Mutating a minibinder against a cohesin domain-containing protein

The target is a cohesin domain-containing protein from unclassified Candidatus Aminicenantes.

Target sequence: MASTSPAPPGISATFNPASAGTDAAVSFIIAVSANSKEIRSFGGEVAFDARMFVFQGVAKGSLTGSWALVDANESSPGTVRLGGSAGGSAAVAVNSSGTLIEIRFKVSGGDYGNGQQSRVCLAQLTDDLTQFASGEACAGFTLRK

Starting binder sequence: MPKTIEVYFPETGETKTLEILKVKEIIKNFFRYELKDGDEYRKVHIYKKDGKNIALNSEEVKL

Modelled complex:
């Protein structure tokens, strides 16, 4: 049953899967909920351990499928900048729920052993993501060997 | 001497040369510009492709 009380605006991250072995494809997925303002454009940076992950690419989320631009690039090892713009398409409406962007990684694992944890955070939020008071969205990943 | 940028606005088909007040790179080839258009200030998200500056989003702002 969905809650009947207003939920606070939220930005969150998940790994899918949250645990995997070397050479596996995993996604770091950014979701929003209950946003108090439209989202027509956004930006941010994802910091990750470049020994654990290799950046592979990006995909649009459920809320941004028709957007003119949803993209990301690795600006330096372990830092991916991401951004989006609706262009002529519909903005993410107030009080929406869904995903904005998927950052795709390949697990390298480096010299880490089984069970090594790695926390990845989206931060440095810009444009319409500044409405989210947390200022960040983080998720943990666990290496399996 | 003010710096300017030539911007193409797909919604109107118009190309305008506007004074640059601020610029921030969001990702490679995608920038947020704050531009002066006469007496108005605009925030324009510009995608740079094939030597062109394409406005993907534009809104009037108060600076």
């Amino acid at each position: 049953m969905a809650s009947t009380s207003p939920a606070p605006p939220g930005i969150s991250a998940t790994f899918n899967p949250a645990s995997a072995g070397t050479d596996a494809a995993v996604s770091f997925i950014i979701a929003v909920s209950a946003n108090s303002k439209e989202i027509r454009s956004f930006g941010g940076e994802v910091a990750f351990d470049a020994r654990m992950f290799v950046f592979q690419g990006v995909a649009k989320g459920s809320l941004t499928g028709s957007w003119a631009l949803v993209d990301a690039n690795e600006s330096s090892p372990g830092t991916v900048r991401l951004g989006g713009s609706a262009g002529g398409s519909a903005a993410v409406a107030v009080n929406s729920s869904g995903t904005l962007i998927e950052i795709r990684f390949k697990v390298s694992g480096g010299d880490y052993g089984n069970g090594q944890q790695s926390r990845v955070c989206l931060a440095q939020l810009t444009d319409d993501l500044t409405q989210f008071a947390s200022g960040e969205a983080c998720a943990g990943f666990t290496l399996r060997k | 001497m003010p710096k300017t940028i030539e911007v193409y606005f797909p919604e109107t088909g118009e190309t305008k040369t506007l004074e640059i007040l601020k610029v921030k790179e969001i990702i490679k080839n995608f920038f947020r510009y704050e531009l002066k258009d006469g007496d108005e200030y605009r925030k324009v998200h510009i995608y740079k492709k094939d030597g062109k500056n394409i406005a993907l989003n534009s809104e009037e702002v108060k600076l």

Every structure and outcome here is computed, and none rests on a binding measurement.

We begin with T17I, in the binder's second strand, where the threonine has no lasting contact with the target. The candidate comes out about level with the starting sequence by the score. The isoleucine finds no partner either, which probably explains the indifference, and the starting sequence remains our working design.

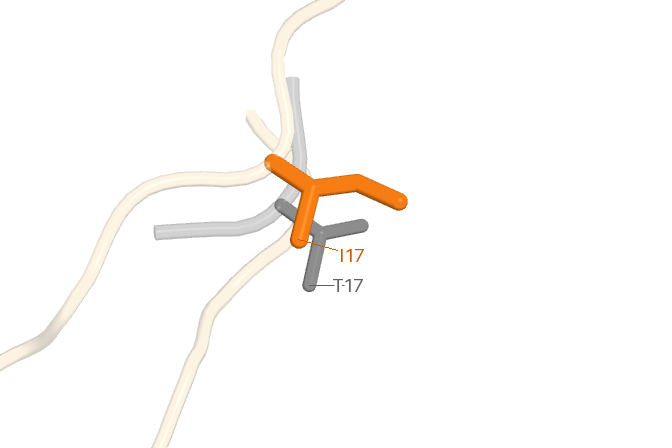
T17I in close-up, with the old side chain gray and the new one orange; target residues are blue in these views, but none is near enough to appear here. Only one of the repeated predictions is pictured each time, with dashes for its possible hydrogen bonds; a bond that most other predictions lack is treated as absent in the text.

Next comes R32Y/L56Y. The binder's R32, in the third strand, forms a salt bridge with target D127, while L56, in the fifth, rests against target A68, L69 and S85. This candidate underperforms in silico. The calculation cannot place it reliably on the target, so we have no new contacts to inspect. Losing a charge pair could be responsible, as could crowding from a ring at position 56, and we keep neither mutation.

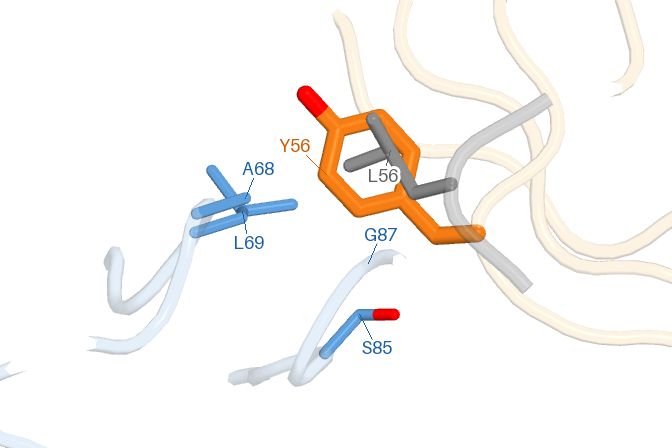
The L56Y mutation, with target A68, L69, S85 and G87.

Now take I27M. This isoleucine in the binder's second strand lies against target D71, R81 and L82. With methionine, the modelled interaction gets much stronger. M27 keeps those neighbors and also reaches target L69 and G83, while the binder's F30 gains contact with G83 and its H45 settles against D127. Isoleucine branches close to the backbone, whereas methionine is longer and flexible, so it plausibly fits better along this stretch of target strands. I27M enters the working design.

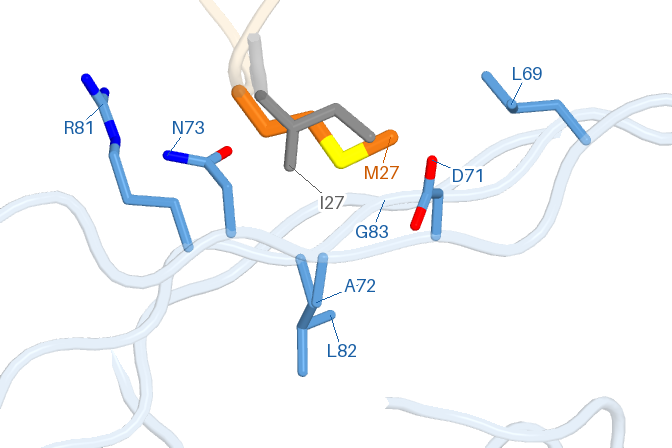
The I27M mutation among target L69, D71, N73, R81, L82 and G83.

Consider E34Y/N57E. The binder's E34, in the third strand, has no regular partner on the target, and N57, in the fifth, leans on target R40. The pair is favored by the calculation. Y34 stays clear of the target, but E57 adds a salt bridge to R40 and hydrogen bonds to target S85 and the backbone of A86 and G87. A carboxylate suits a loop region offering a positive charge and hydrogen-bond donors, although we cannot divide the credit between simultaneous mutations. Both are carried forward.

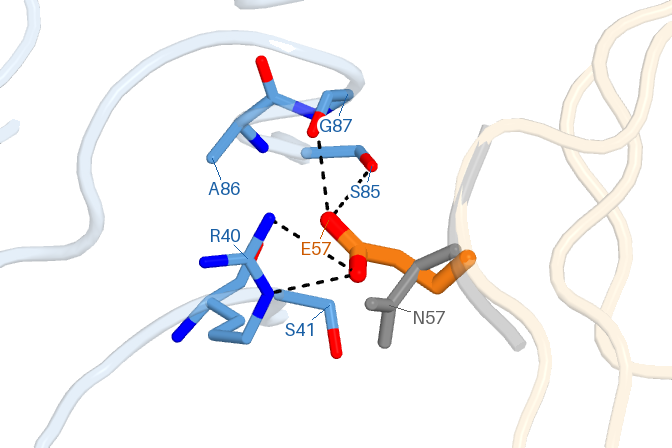
The N57E mutation beside target R40, S41, S85, A86 and G87.

In I26W/K28L we change the binder residues on either side of M27. I26 hydrogen-bonds to target R81 through the backbone, and K28, in a loop, has a backbone hydrogen bond and close contact with target N73. The result is far inferior by the score, with no dependable binding arrangement. Backbone bonds need the chains close together, and a bulky tryptophan may prevent that, though the leucine could also contribute. The working design stands.

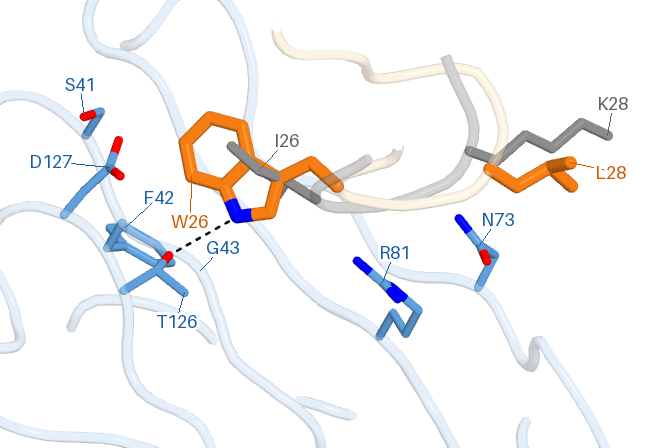
I26W/K28L, with target residues including F42, N73, R81 and D127.

M27W/E57W puts tryptophan at two binder positions. M27 spans the target patch from L69 to G83, and E57 engages R40 and the loop around A86. The calculation strongly disfavors this candidate and leaves its position on the target uncertain. Large rigid rings may fit neither site, and the carboxylate is gone too. We set both mutations aside.

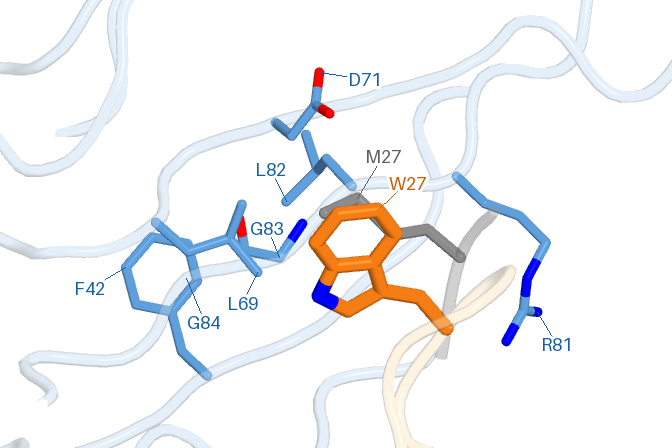
The M27W mutation, with target residues including L69, D71, R81 and G83.

We turn to L56Y/E57K, in the binder's fifth strand. L56 now touches target L69 and S85, and E57 pairs with target R40. The modelled interaction becomes much weaker, and no trustworthy complex emerges. Lysine would bring a positive charge near the arginine, a likely source of repulsion. However, L56Y has appeared in another unfavorable pair, so either mutation could be at fault. Neither is kept.

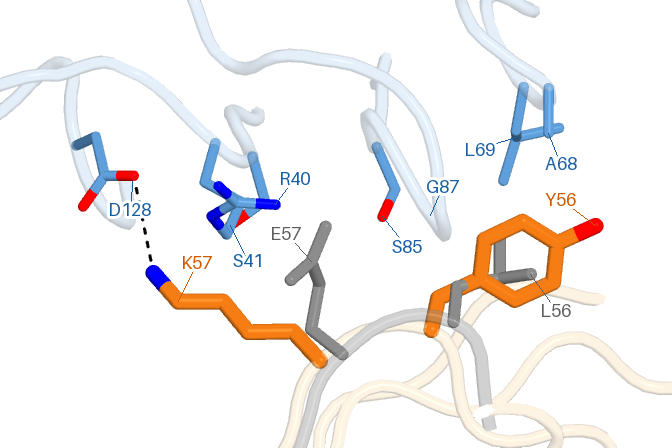
L56Y/E57K, with target residues including R40, L69, S85 and G87.

The candidate K48L/E57N replaces a lysine in the binder's fourth strand, which has no persistent target contact, along with the glutamate that pairs with target R40. By the score, it is roughly equal to the working design, which we retain. L48 makes no contact, and N57 keeps just a hydrogen bond to target S85. So the salt bridge appears dispensable, unless K48L makes up for its loss, and we should be wary of crediting the earlier gain to glutamate alone.

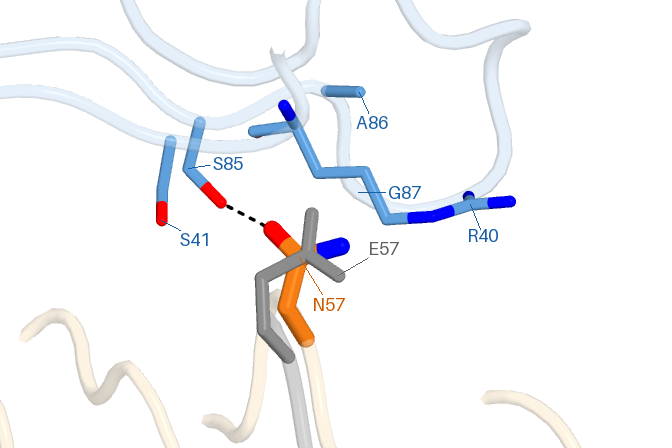
The E57N mutation near target R40, S41, S85, A86 and G87.

With M27Y we change only the binder methionine that covers target L69, D71, R81, L82 and G83. Tyrosine underperforms badly in silico, and the binder has no well-defined placement. Because this mutation comes alone, the effect belongs to position 27. Taken with the isoleucine and tryptophan results, it suggests a site that needs reach and flexibility and has little room for a ring. Methionine stays.

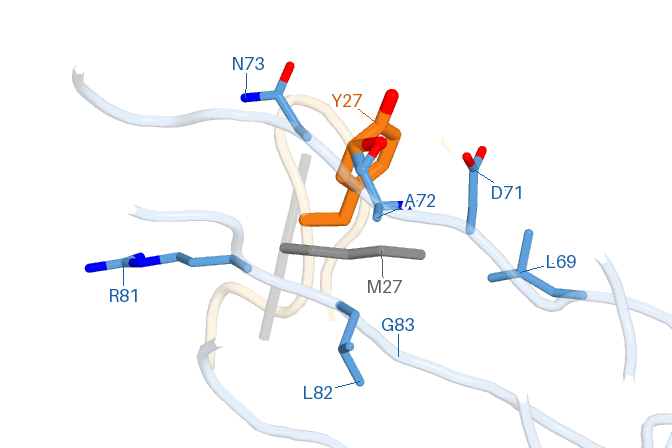
The M27Y mutation among target L69, D71, N73, R81, L82 and G83.

Y47F/L56K alters binder residues that share target L69: Y47 meets it from the fourth strand, and L56 touches both it and S85. This combination is heavily disfavored by the calculation, which settles on no convincing complex. Phenylalanine keeps the ring, while lysine puts a charge against a hydrophobic side chain. That makes L56K the likelier cause, though the lost hydroxyl may matter too. We keep Y47 and L56.

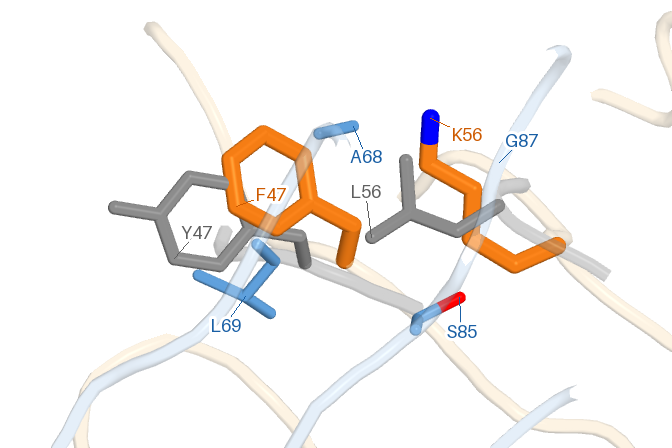
Y47F/L56K, with target A68, L69, S85 and G87.

Now for E25M/K28E. The binder's E25, in the second strand, has a backbone hydrogen bond to target R81, and K28 both bonds to and lies against target N73. Here the modelled interaction gets weaker. M25 only grazes R81, and E28 keeps the backbone bond but loses the close fit against N73. The binder's M27 picks up N73, while its F30 loses target G83. The strand may have shifted to a poorer fit, and we drop both mutations.

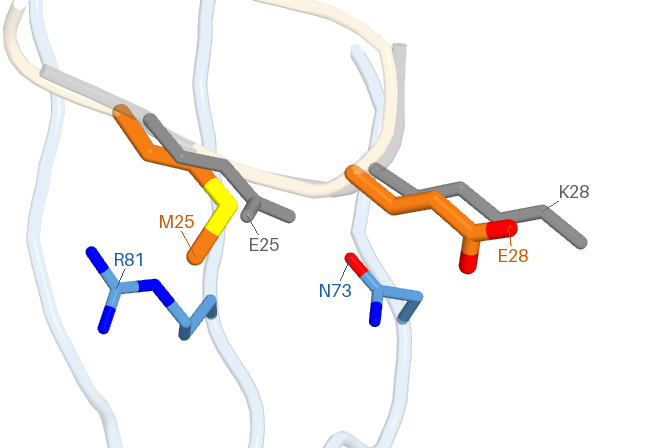
E25M/K28E beside target N73 and R81.

T17I/E57P combines a mutation at the binder's noncontacting T17 with replacement of the glutamate facing target R40 and S85 to G87. The candidate is much inferior by the score, and its docking is unresolved. Since T17I alone made little difference earlier, proline is the probable cause. It restricts the strand's backbone and lacks the hydrogen-bonding side chain that glutamate and asparagine both offer. The working design is unchanged.

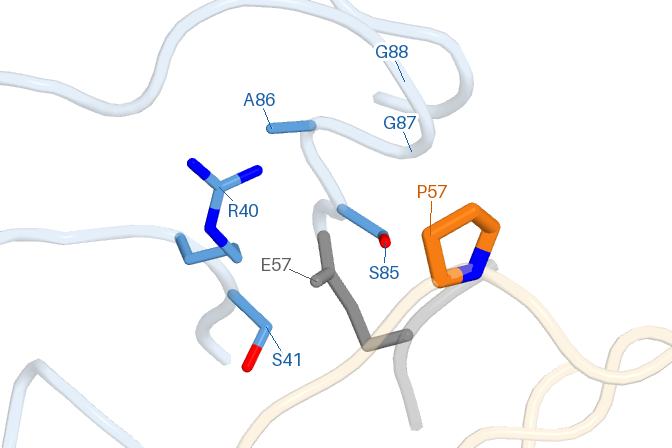
The E57P mutation, with target R40, S41 and S85 through G88.

Next is F30S, in the binder's third strand, where the ring lies over target L69, G83, G84 and S85. The modelled interaction weakens sharply, and the prediction no longer fixes the binder in place. Glycines have no side chain, so they leave a flat stretch that an aromatic ring can cover. Serine is presumably too small and polar for that job, and F30 stays.

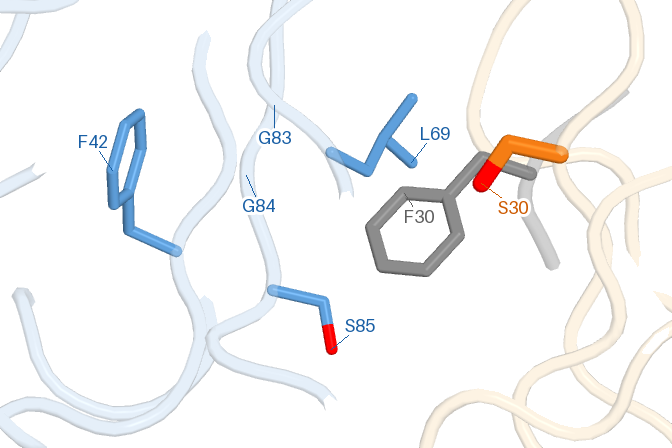
The F30S mutation over target F42, L69, G83, G84 and S85.

I26M changes the binder isoleucine with the backbone hydrogen bond to target R81. It underperforms the working design in silico. Methionine only brushes target F42, G43, R81, L82, T126 and D127, and the backbone bonds from binder positions 25 and 26 both disappear. Isoleucine's branched shape favors a strand and may hold this edge in position, which would fit the tryptophan result as well. We retain I26.

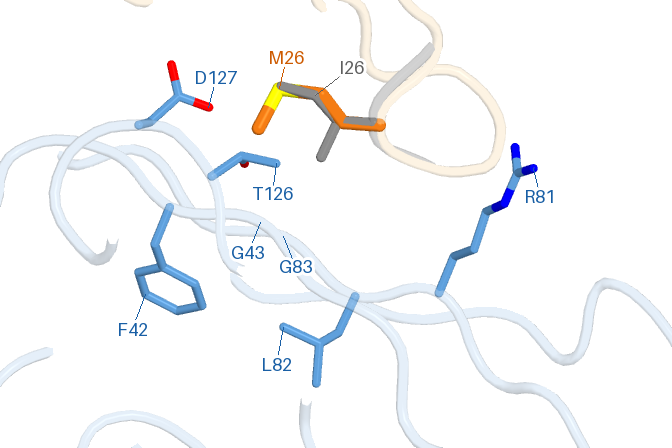
The I26M mutation, with target residues including F42, G43, R81, T126 and D127.

In E25K/R32I, we replace the binder glutamate that is backbone-bonded to target R81 and the arginine that pairs with target D127. The calculation shows no clear preference, so the working design stays. K25 hardly meets R81, and I32 rests against D127. The binder's K43 takes over the salt bridge, its H45 moves from D127 to target S85, and its M27 loses target G83. These exchanges may roughly cancel, suggesting that D127 can accept a different partner.

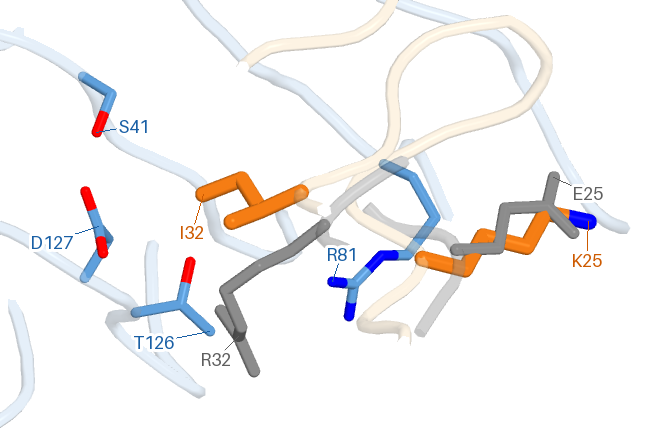
E25K/R32I, with target S41, R81, T126 and D127.

Then we have M27I/K28N, which changes the binder methionine stretching to target L69 and G83 and the lysine next to target N73. It is far inferior by the score and is not kept. N28 preserves the contacts with N73, but I27 falls short of L69 and G83. The binder's F30 also loses G83, and I26 loses its backbone bond to target R81, although E25 gains a salt bridge there. This largely mirrors I27M in reverse, pointing to the loss of methionine as the main cause.

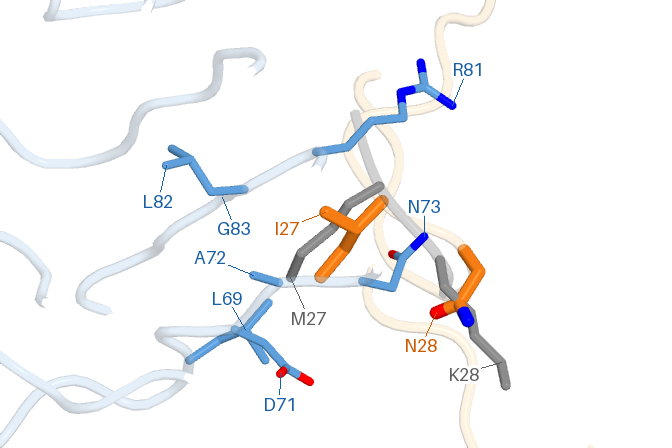
M27I/K28N, with target residues including L69, D71, N73, R81 and G83.

The best design overall is therefore I27M/E34Y/N57E, which far outperforms the starting sequence in silico and has a confidently predicted interface.

Final binder sequence: MPKTIEVYFPETGETKTLEILKVKEIMKNFFRYYLKDGDEYRKVHIYKKDGKNIALESEEVKL

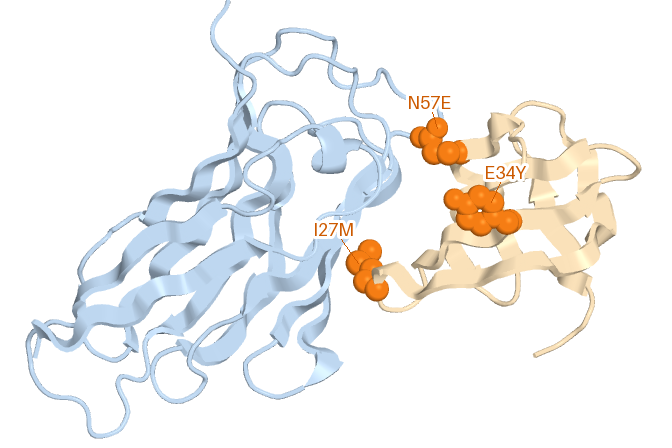
The whole final complex, with the target pale blue, the binder pale orange and the side chains that differ from the start as orange spheres.

So what does this target want? Above all, the predictions favor hydrophobic cover for its strands around L69 and G83: a long, flexible methionine at binder position 27 and an aromatic ring at 30. Y47 and L56 complete that cover, though they were only tested in paired mutations. The calculation also favors an edge at binder positions 25 to 28 that keeps its backbone bonds to target R81 and N73, with isoleucine at 26.

The polar contacts look more forgiving. Binder position 57 is predicted to do well with glutamate or asparagine near target R40 and S85, and target D127 can pair with the binder's R32 or K43. Y34 is retained without any contact to explain a benefit. The predictions argue against rings at 27, a small polar residue at 30, methionine at 26 and proline at 57, and less certainly against tryptophan at 26, tyrosine or lysine at 56, and tryptophan or lysine at 57.